The binder covered a largely helical surface of a VbhA domain-containing antitoxin from Mesorhizobium, made up of the helix near the N-terminus, the following helix and neighbouring loops. Exposed leucines lay among charged and polar side chains there. The binder was a nanobody of 118 residues, and both chains were numbered sequentially rather than by an antibody scheme.

Target sequence: MSVTDQALRYGILSAKELALLSRAFDTACRQRLVDDHSLEAEIIAEEIVAAYRHGVRSEDELIKAAGTSSHIG

Starting nanobody: QVQLQESGGGLVQPGGSLRLSCAASGSTSSISSMGWYRQVPGKERELVATIFSDGGLQFADSARGRFTISRGNAKNTVYLQMNNLKPEDTAVYYCWSSLSRFSGAITWGQGTQVTVSS

The two are predicted to dock like this:
């Protein structure tokens, strides 16, 4: 499921904010060399959407937030 | 790259119906979800309806119960059936698509005008 689809399902409906989340996701995956079929990509998407819901609005901070939950368990 | 072309807009009286179509061309295998936003001049674009890649549907409250959304057999076309139209539905309607998880990017059509007036 794309980051855009996840954001829509969580109620993020603004076209501008969807584009922001999409750019952050693309950058985060590229910087981390994450495969598009991987669980890591899905986790990155979830982390970006969650950060947005918690008030993060900067593209750079959204990208960074995707790395904060790399610890499993 | 994906290009979207809307059609079916026009002038209709209150209570009437219109069916909007959106045809995708280009790298259409990368399309995930499709849907419609609309925009009144001076306001932000607002969601109307989405059909997700798994077939799930999402509607704005203003559209629920009056509009339906469907996808063509090849998944490159989306339709918006608008019934019981009201003057408040007057707007430019934009088709959009989300791309595969690689880009996460959104593609927009050129827009089609819907005018509901007596």
């Amino acid at each position: 499921m794309s980051v855009t689809d996840q954001a829509l399902r969580y109620g993020i409906l603004s076209a501008k904010e969807l584009a922001l989340l999409s750019r952050a996701f693309d950058t985060a995956c590229r910087q981390r060399l994450v495969d598009d079929h991987s669980l890591e990509a899905e986790i990155i998407a979830e982390e970006i959407v969650a950060a947005y819901r918690h008030g993060v609005r900067s593209e750079d901070e959204l990208i960074k937030a995707a790395g904060t939950s790399s610890h499993i368990g | 790259q994906v290009q979207l072309q809307e059609s079916g807009g026009g002038l209709v009286q209150p209570g009437g119906s219109l069916r909007l179509s959106c045809a995708a061309s280009g790298s259409t295998s990368s399309i995930s979800s499709m849907g419609w936003y609309r925009q009144v001049p001076g306001k932000e674009r607002e969601l109307v309806a989405t059909i997700f890649s798994d077939g799930g549907l999402q509607f704005a409250d203003s559209a629920r119960g009056r509009f339906t959304i469907s996808r063509g057999n090849a998944k490159n076309t989306v339709y918006l059936q608008m019934n019981n139209l009201k003057p408040e539905d007057t707007a430019v309607y934009y088709c959009w698509s989300s791309l595969s998880r690689f880009s996460g990017a959104i593609t927009w059509g050129q827009g089609t005008q819907v005018t509901v007036s007596s």

All structures were predicted, and the effect of each replacement was judged from a computed interface score, not measured. Each variant was made from, and compared with, the best design up to that point, called the current lead.

In the starting model, nanobody S32 and S33 in CDR1 hydrogen-bonded to target D5, while CDR2 met target D5, L8 and R9. CDR3 reached from target T4 and L8 to L18, S22, D26, D36 and H37, and framework residues rested on target L13 and A15.

Replacing F with L at position 52, in CDR2, left predicted binding about the same. Leucine packed against target D5, L8 and R9 as phenylalanine had, suggesting that this patch did not require an aromatic ring. New hydrogen bonds from nanobody S53 to target D5 and small shifts at nanobody R101 brought no net gain, and F52 was retained.

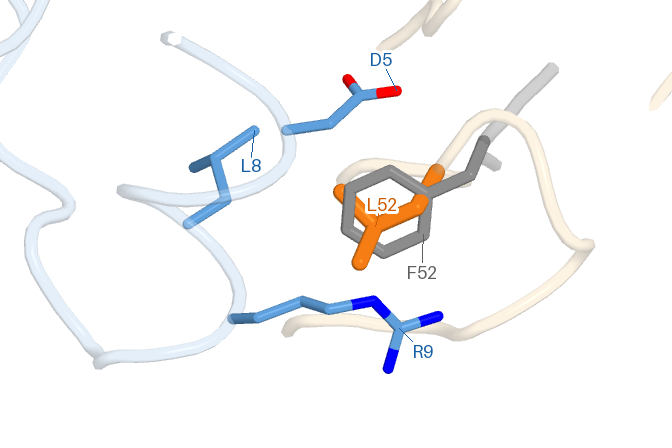
F to L at position 52 beside target D5, L8 and R9, with the old side chain in gray, the new one in orange and target residues in blue. In every panel, a dashed line is a polar contact in that particular model; the text goes by what most predictions agree on, which may be fewer bonds.

With S changed to R at position 98, in CDR3, the modelled interface deteriorated. Serine had packed on target T4 and hydrogen-bonded to D5, whereas the arginine variant could not be placed on the target with confidence. The long side chain may have lacked room, despite a charge complementary to D5. The variant was dropped.

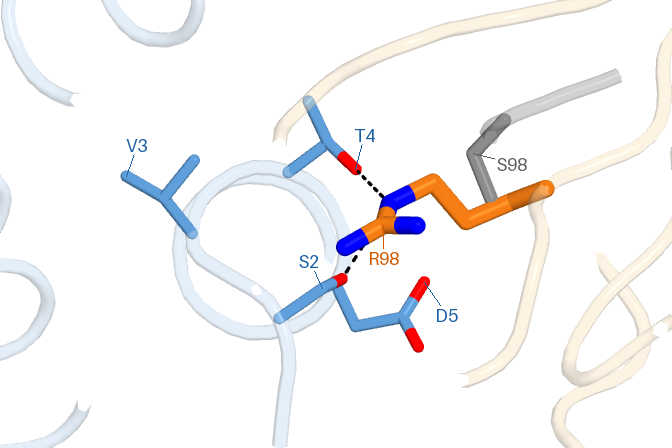
S to R at position 98, with target S2, V3, T4 and D5.

A change of R to P at position 101, also in CDR3, had little effect on computed binding. Arginine had lain against target D36 and H37 and hydrogen-bonded to H37. Proline gave up these contacts and formed a backbone hydrogen bond with target S2, so the arginine contacts appeared dispensable or replaceable. The current lead kept R101.

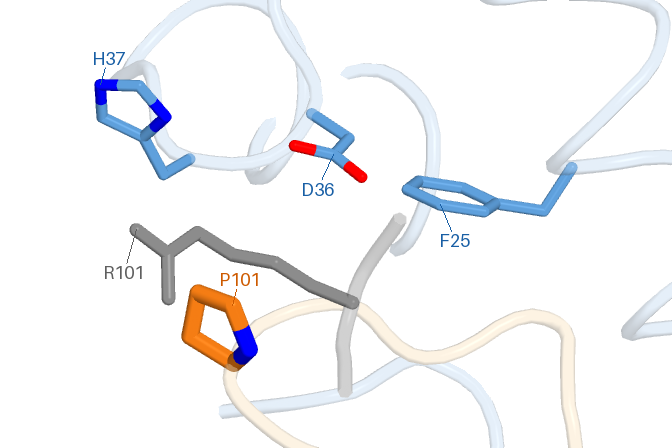
R to P at position 101, with target F25, D36 and H37.

The variant with D to N at position 54, in CDR2, was comparable to the current lead by the score. Aspartate had formed a salt bridge with target R9, which the neutral amide only grazed. That ion pair apparently contributed little, and the replacement was not adopted.

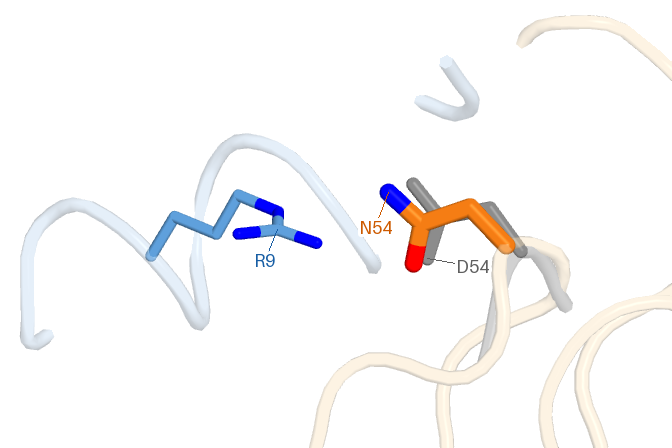
D to N at position 54, with target R9.

Combining S to T at position 33 with F to W at position 102 produced no clear change in the modelled interface. In CDR1, threonine preserved the hydrogen bond to target D5. In CDR3, phenylalanine had made only glancing contact with target D26 and D36, while tryptophan packed on H37 and E42 and hydrogen-bonded to E42. Nanobody R101 traded its packing on target D36 for a backbone bond with S2. Neither replacement was carried forward.

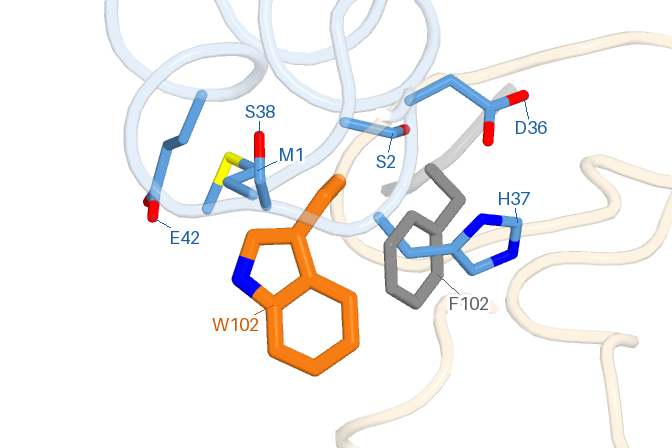
F to W at position 102, with the old binder laid onto the new pose, near target M1, S2, D36, H37, S38 and E42.

G to D at position 56, together with F to L at position 102, gave a far better predicted binder. The CDR2 glycine had made no consistent contact, and aspartate added a salt bridge to target R9. Unlike the loosely placed phenylalanine, leucine packed against target F25, A41 and E42, and its backbone hydrogen-bonded to that of V3. Nanobody R101 no longer packed on target D36. Charge pairing and a better-seated hydrophobic side chain were both plausible causes, but their shares could not be separated. This variant became the current lead.

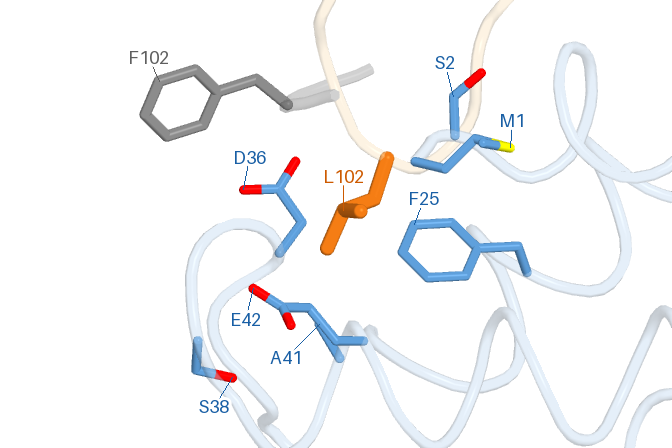
F to L at position 102, with the old binder laid onto the new pose, near target M1, S2, F25, D36, S38, A41 and E42.

Computed binding went down when S was changed to R at position 32, in CDR1. Serine had hydrogen-bonded to target D5, but arginine scarcely reached it and formed no salt bridge. The backbone bond from nanobody S103 to target S22 also disappeared, hinting at a disturbance beyond CDR1. S32 was kept.

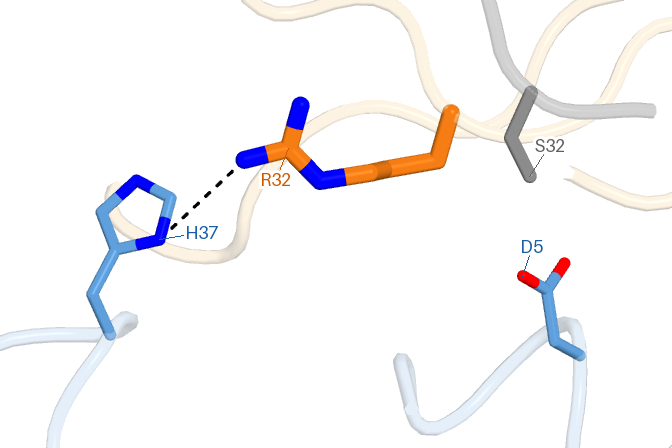
S to R at position 32, with target D5 and H37.

G to Q at position 104, in CDR3, was predicted to weaken binding greatly. The glycine backbone had hydrogen-bonded to target T4, whereas glutamine held no stable contact. Nanobody L102 also lost its backbone bond with target V3 and its packing on A41 and E42. New contacts from nanobody L102 to target D36 and from S98 to target T4 did not compensate. The added side chain seemed to have displaced the loop, and the variant was discarded.

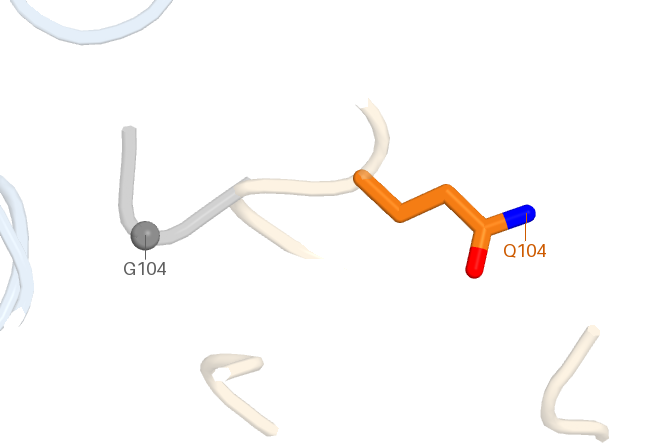
G to Q at position 104, with the old binder laid onto the new pose and no target residue near enough to be drawn.

The modelled interface improved with L to G at position 99, in CDR3. Both residues made only marginal contact with target S2, so the contacts did not explain the gain. Removing the leucine may have let the loop settle more easily. G99 was carried into the current lead.

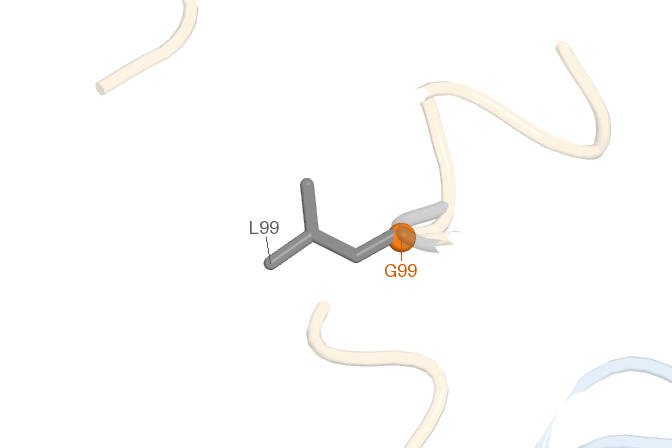
L to G at position 99, with no target residue near enough to be drawn.

A variant carrying D to S at position 56 and L to R at position 102 was inferior by the score. Serine reduced the salt bridge with target R9 to a hydrogen bond. Arginine kept the contacts of leucine with target V3, F25, A41 and E42, and added packing and hydrogen bonds at D36 and a salt bridge with E42. A longer list of contacts thus did not mean a better design. The lost charge at 56, the cost of burying a charge at 102, or both may have been responsible, and the pair was rejected.

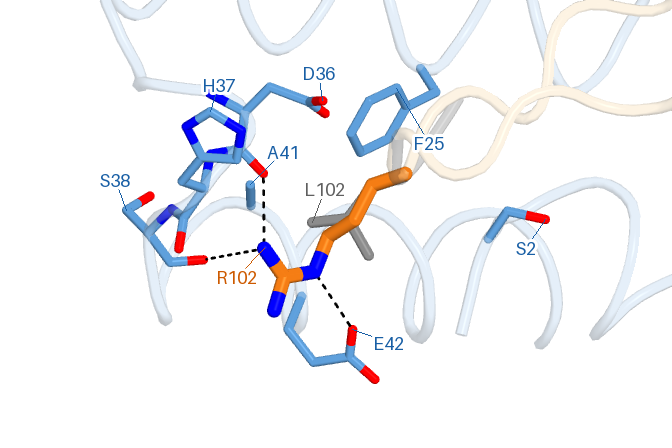
L to R at position 102, with target S2, F25, D36, H37, S38, A41 and E42.

Changing Q to F at position 58, in CDR2, yielded a poorer predicted binder. Glutamine had hydrogen-bonded to the backbone of target L8, which a phenyl ring cannot do. Phenylalanine packed on target L13 instead, and this apparently did not make up for the polar contact. Q58 remained.

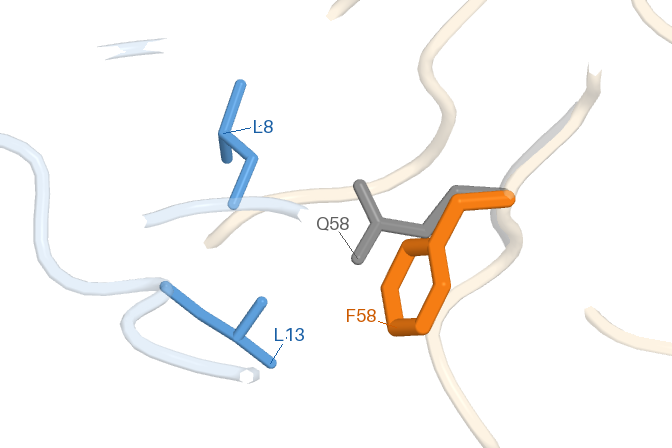
Q to F at position 58, with target L8 and L13.

When S to R at position 33 was paired with Q to W at position 58, computed binding fell steeply. The original residues had hydrogen-bonded to target D5 and the backbone of L8, respectively. The variant gave no reliable binding arrangement, so its contacts could not be interpreted. Either bulky side chain could have crowded the target's first helix, and neither was kept.

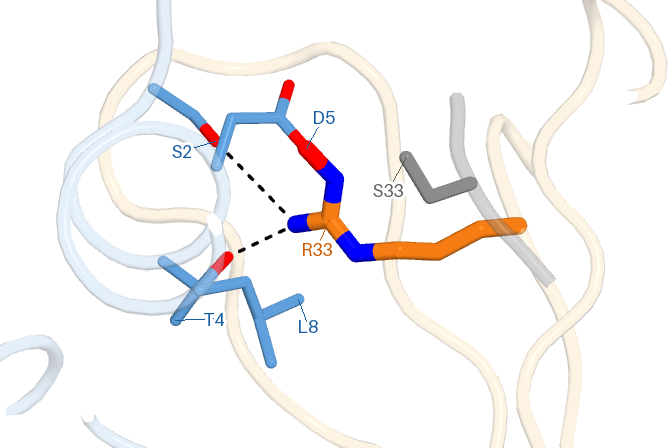
S to R at position 33, with target S2, T4, D5 and L8.

G to E at position 99 and A to L at position 105, made together in CDR3, left the modelled interface essentially unchanged. Before and after, position 99 only brushed target S2 and position 105 only brushed target S22. Both sites seemed peripheral, and the tolerance of glutamate suggested that glycine was not uniquely suited to 99. The current lead was unaltered.

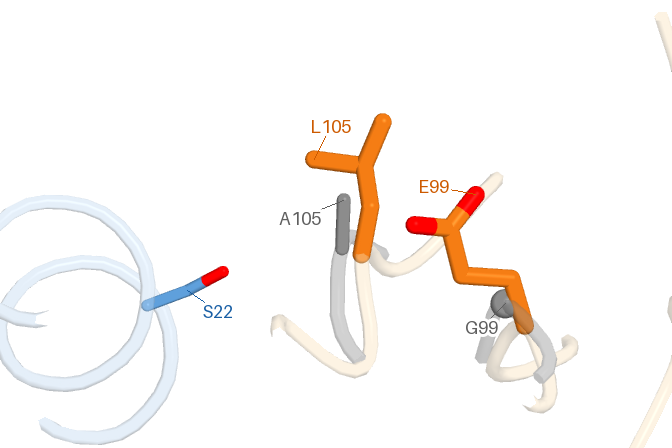
A to L at position 105 and G to E at position 99, with target S22.

The variant with G to A at position 104 was far inferior by the score. The backbone hydrogen bond to target T4 was lost, and alanine made only faint contact with T4 and S22. Since a methyl group, like glutamine, carried a large penalty, the site probably needed the close approach or backbone conformation that glycine allows. G104 was retained.

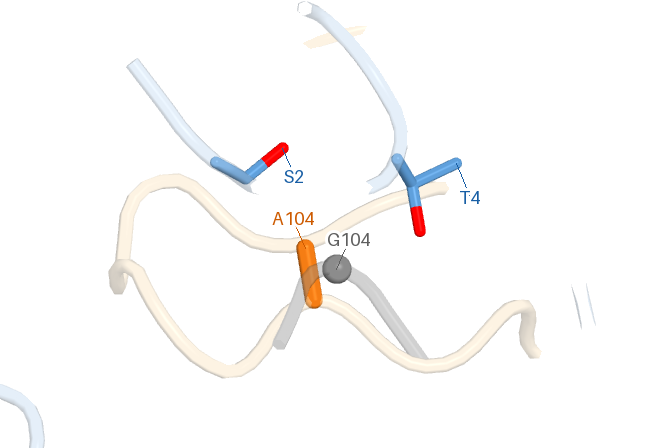
G to A at position 104, with target S2 and T4.

Predicted binding held steady after D was replaced by G at position 54. The salt bridge with target R9 vanished, and glycine made no lasting contact in its place. As with asparagine, the charge at 54 appeared expendable, and here nanobody D56 was also available to pair with R9. The current lead kept D54.

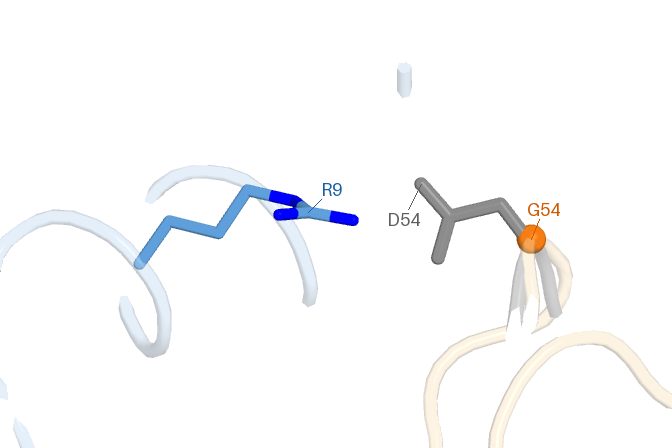
D to G at position 54, with target R9.

S to L at position 33 was predicted to strengthen binding. Leucine packed against target D5 where serine had hydrogen-bonded to it, and the bond from nanobody S32 to D5 was lost as well. Filling the space beside this aspartate may have been worth more than small polar contacts, which compete with water. The variant took over as the current lead.

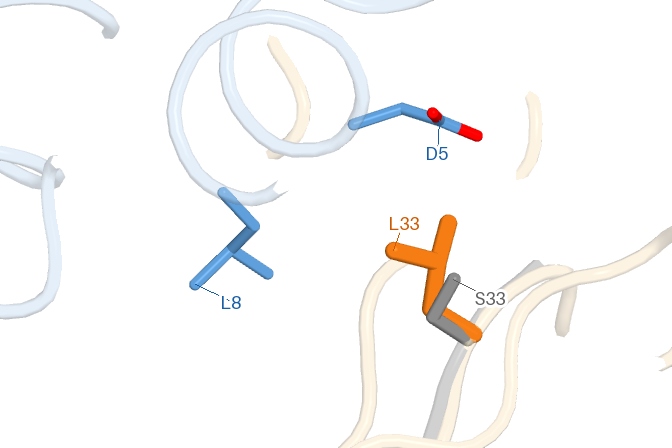
S to L at position 33, with target D5 and L8.

Computed binding went up with S to T at position 98. In the current lead, serine had been barely in contact with target T4, whereas threonine packed against it. The extra methyl group probably filled a small gap without the bulk of arginine. T98 was carried forward.

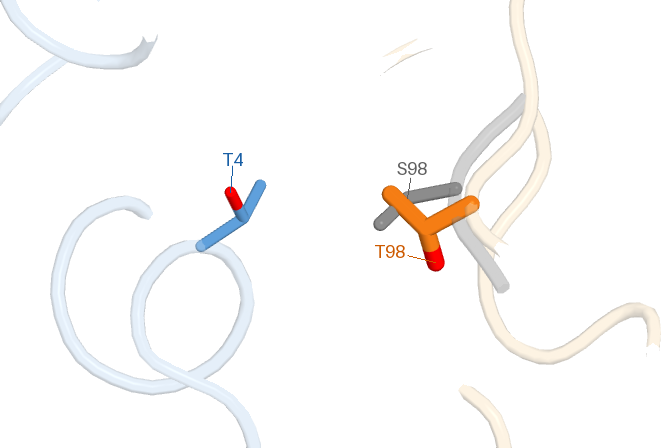
S to T at position 98, with target T4.

With T changed to K at position 98, the modelled interface deteriorated sharply. Lysine still packed on target T4, reached S2 and formed a salt bridge with D5. However, nanobody I106 lost its packing on target T4, while nanobody L102 gained contact with target M1 and S2, and R101 with target D36. These shifts suggested that CDR3 had rearranged around an oversized side chain, in keeping with the arginine result. T98 was kept.

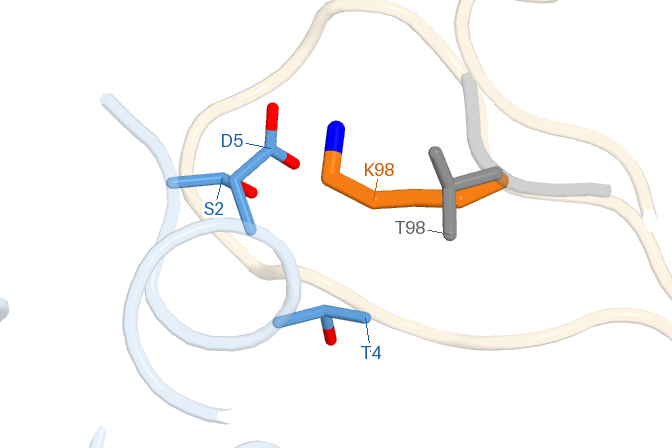
T to K at position 98, with target S2, T4 and D5.

The best design overall differed from the start by S to L at position 33, G to D at 56, S to T at 98, L to G at 99 and F to L at 102. It was a far better predicted binder than the starting nanobody, and its interface was modelled with confidence.

Final nanobody: QVQLQESGGGLVQPGGSLRLSCAASGSTSSISLMGWYRQVPGKERELVATIFSDGDLQFADSARGRFTISRGNAKNTVYLQMNNLKPEDTAVYYCWSTGSRLSGAITWGQGTQVTVSS

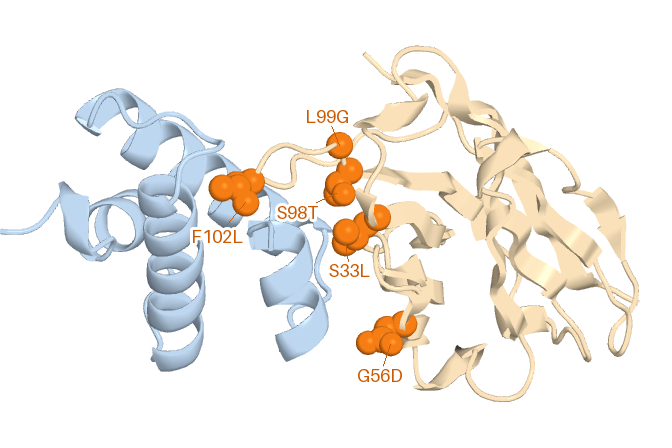
The whole final complex, with the target in pale blue, the binder in pale orange and the side chains that differ from the start as orange spheres.

Taken together, the predictions favored a CDR3 fitted closely against target T4, with glycine at nanobody position 104 and a compact threonine at 98. They favored leucine at 33 against target D5 and a hydrogen-bonding glutamine at 58 against the backbone of target L8. Leucine at 102, on target F25, A41 and E42, and aspartate at 56, facing target R9, were favored as a pair. Nanobody Y37, L47, W96, I106 and W108 covered target T4, L8, L13, A15 and L18 in the final model, but were never varied. Positions 52, 54, 101 and 105 tolerated the replacements tried, and 99 did better with glycine than with leucine. The predictions argued against a side chain at 104, an aromatic ring at 58, and long basic residues at 32 or 98, even with the acidic target D5 close by.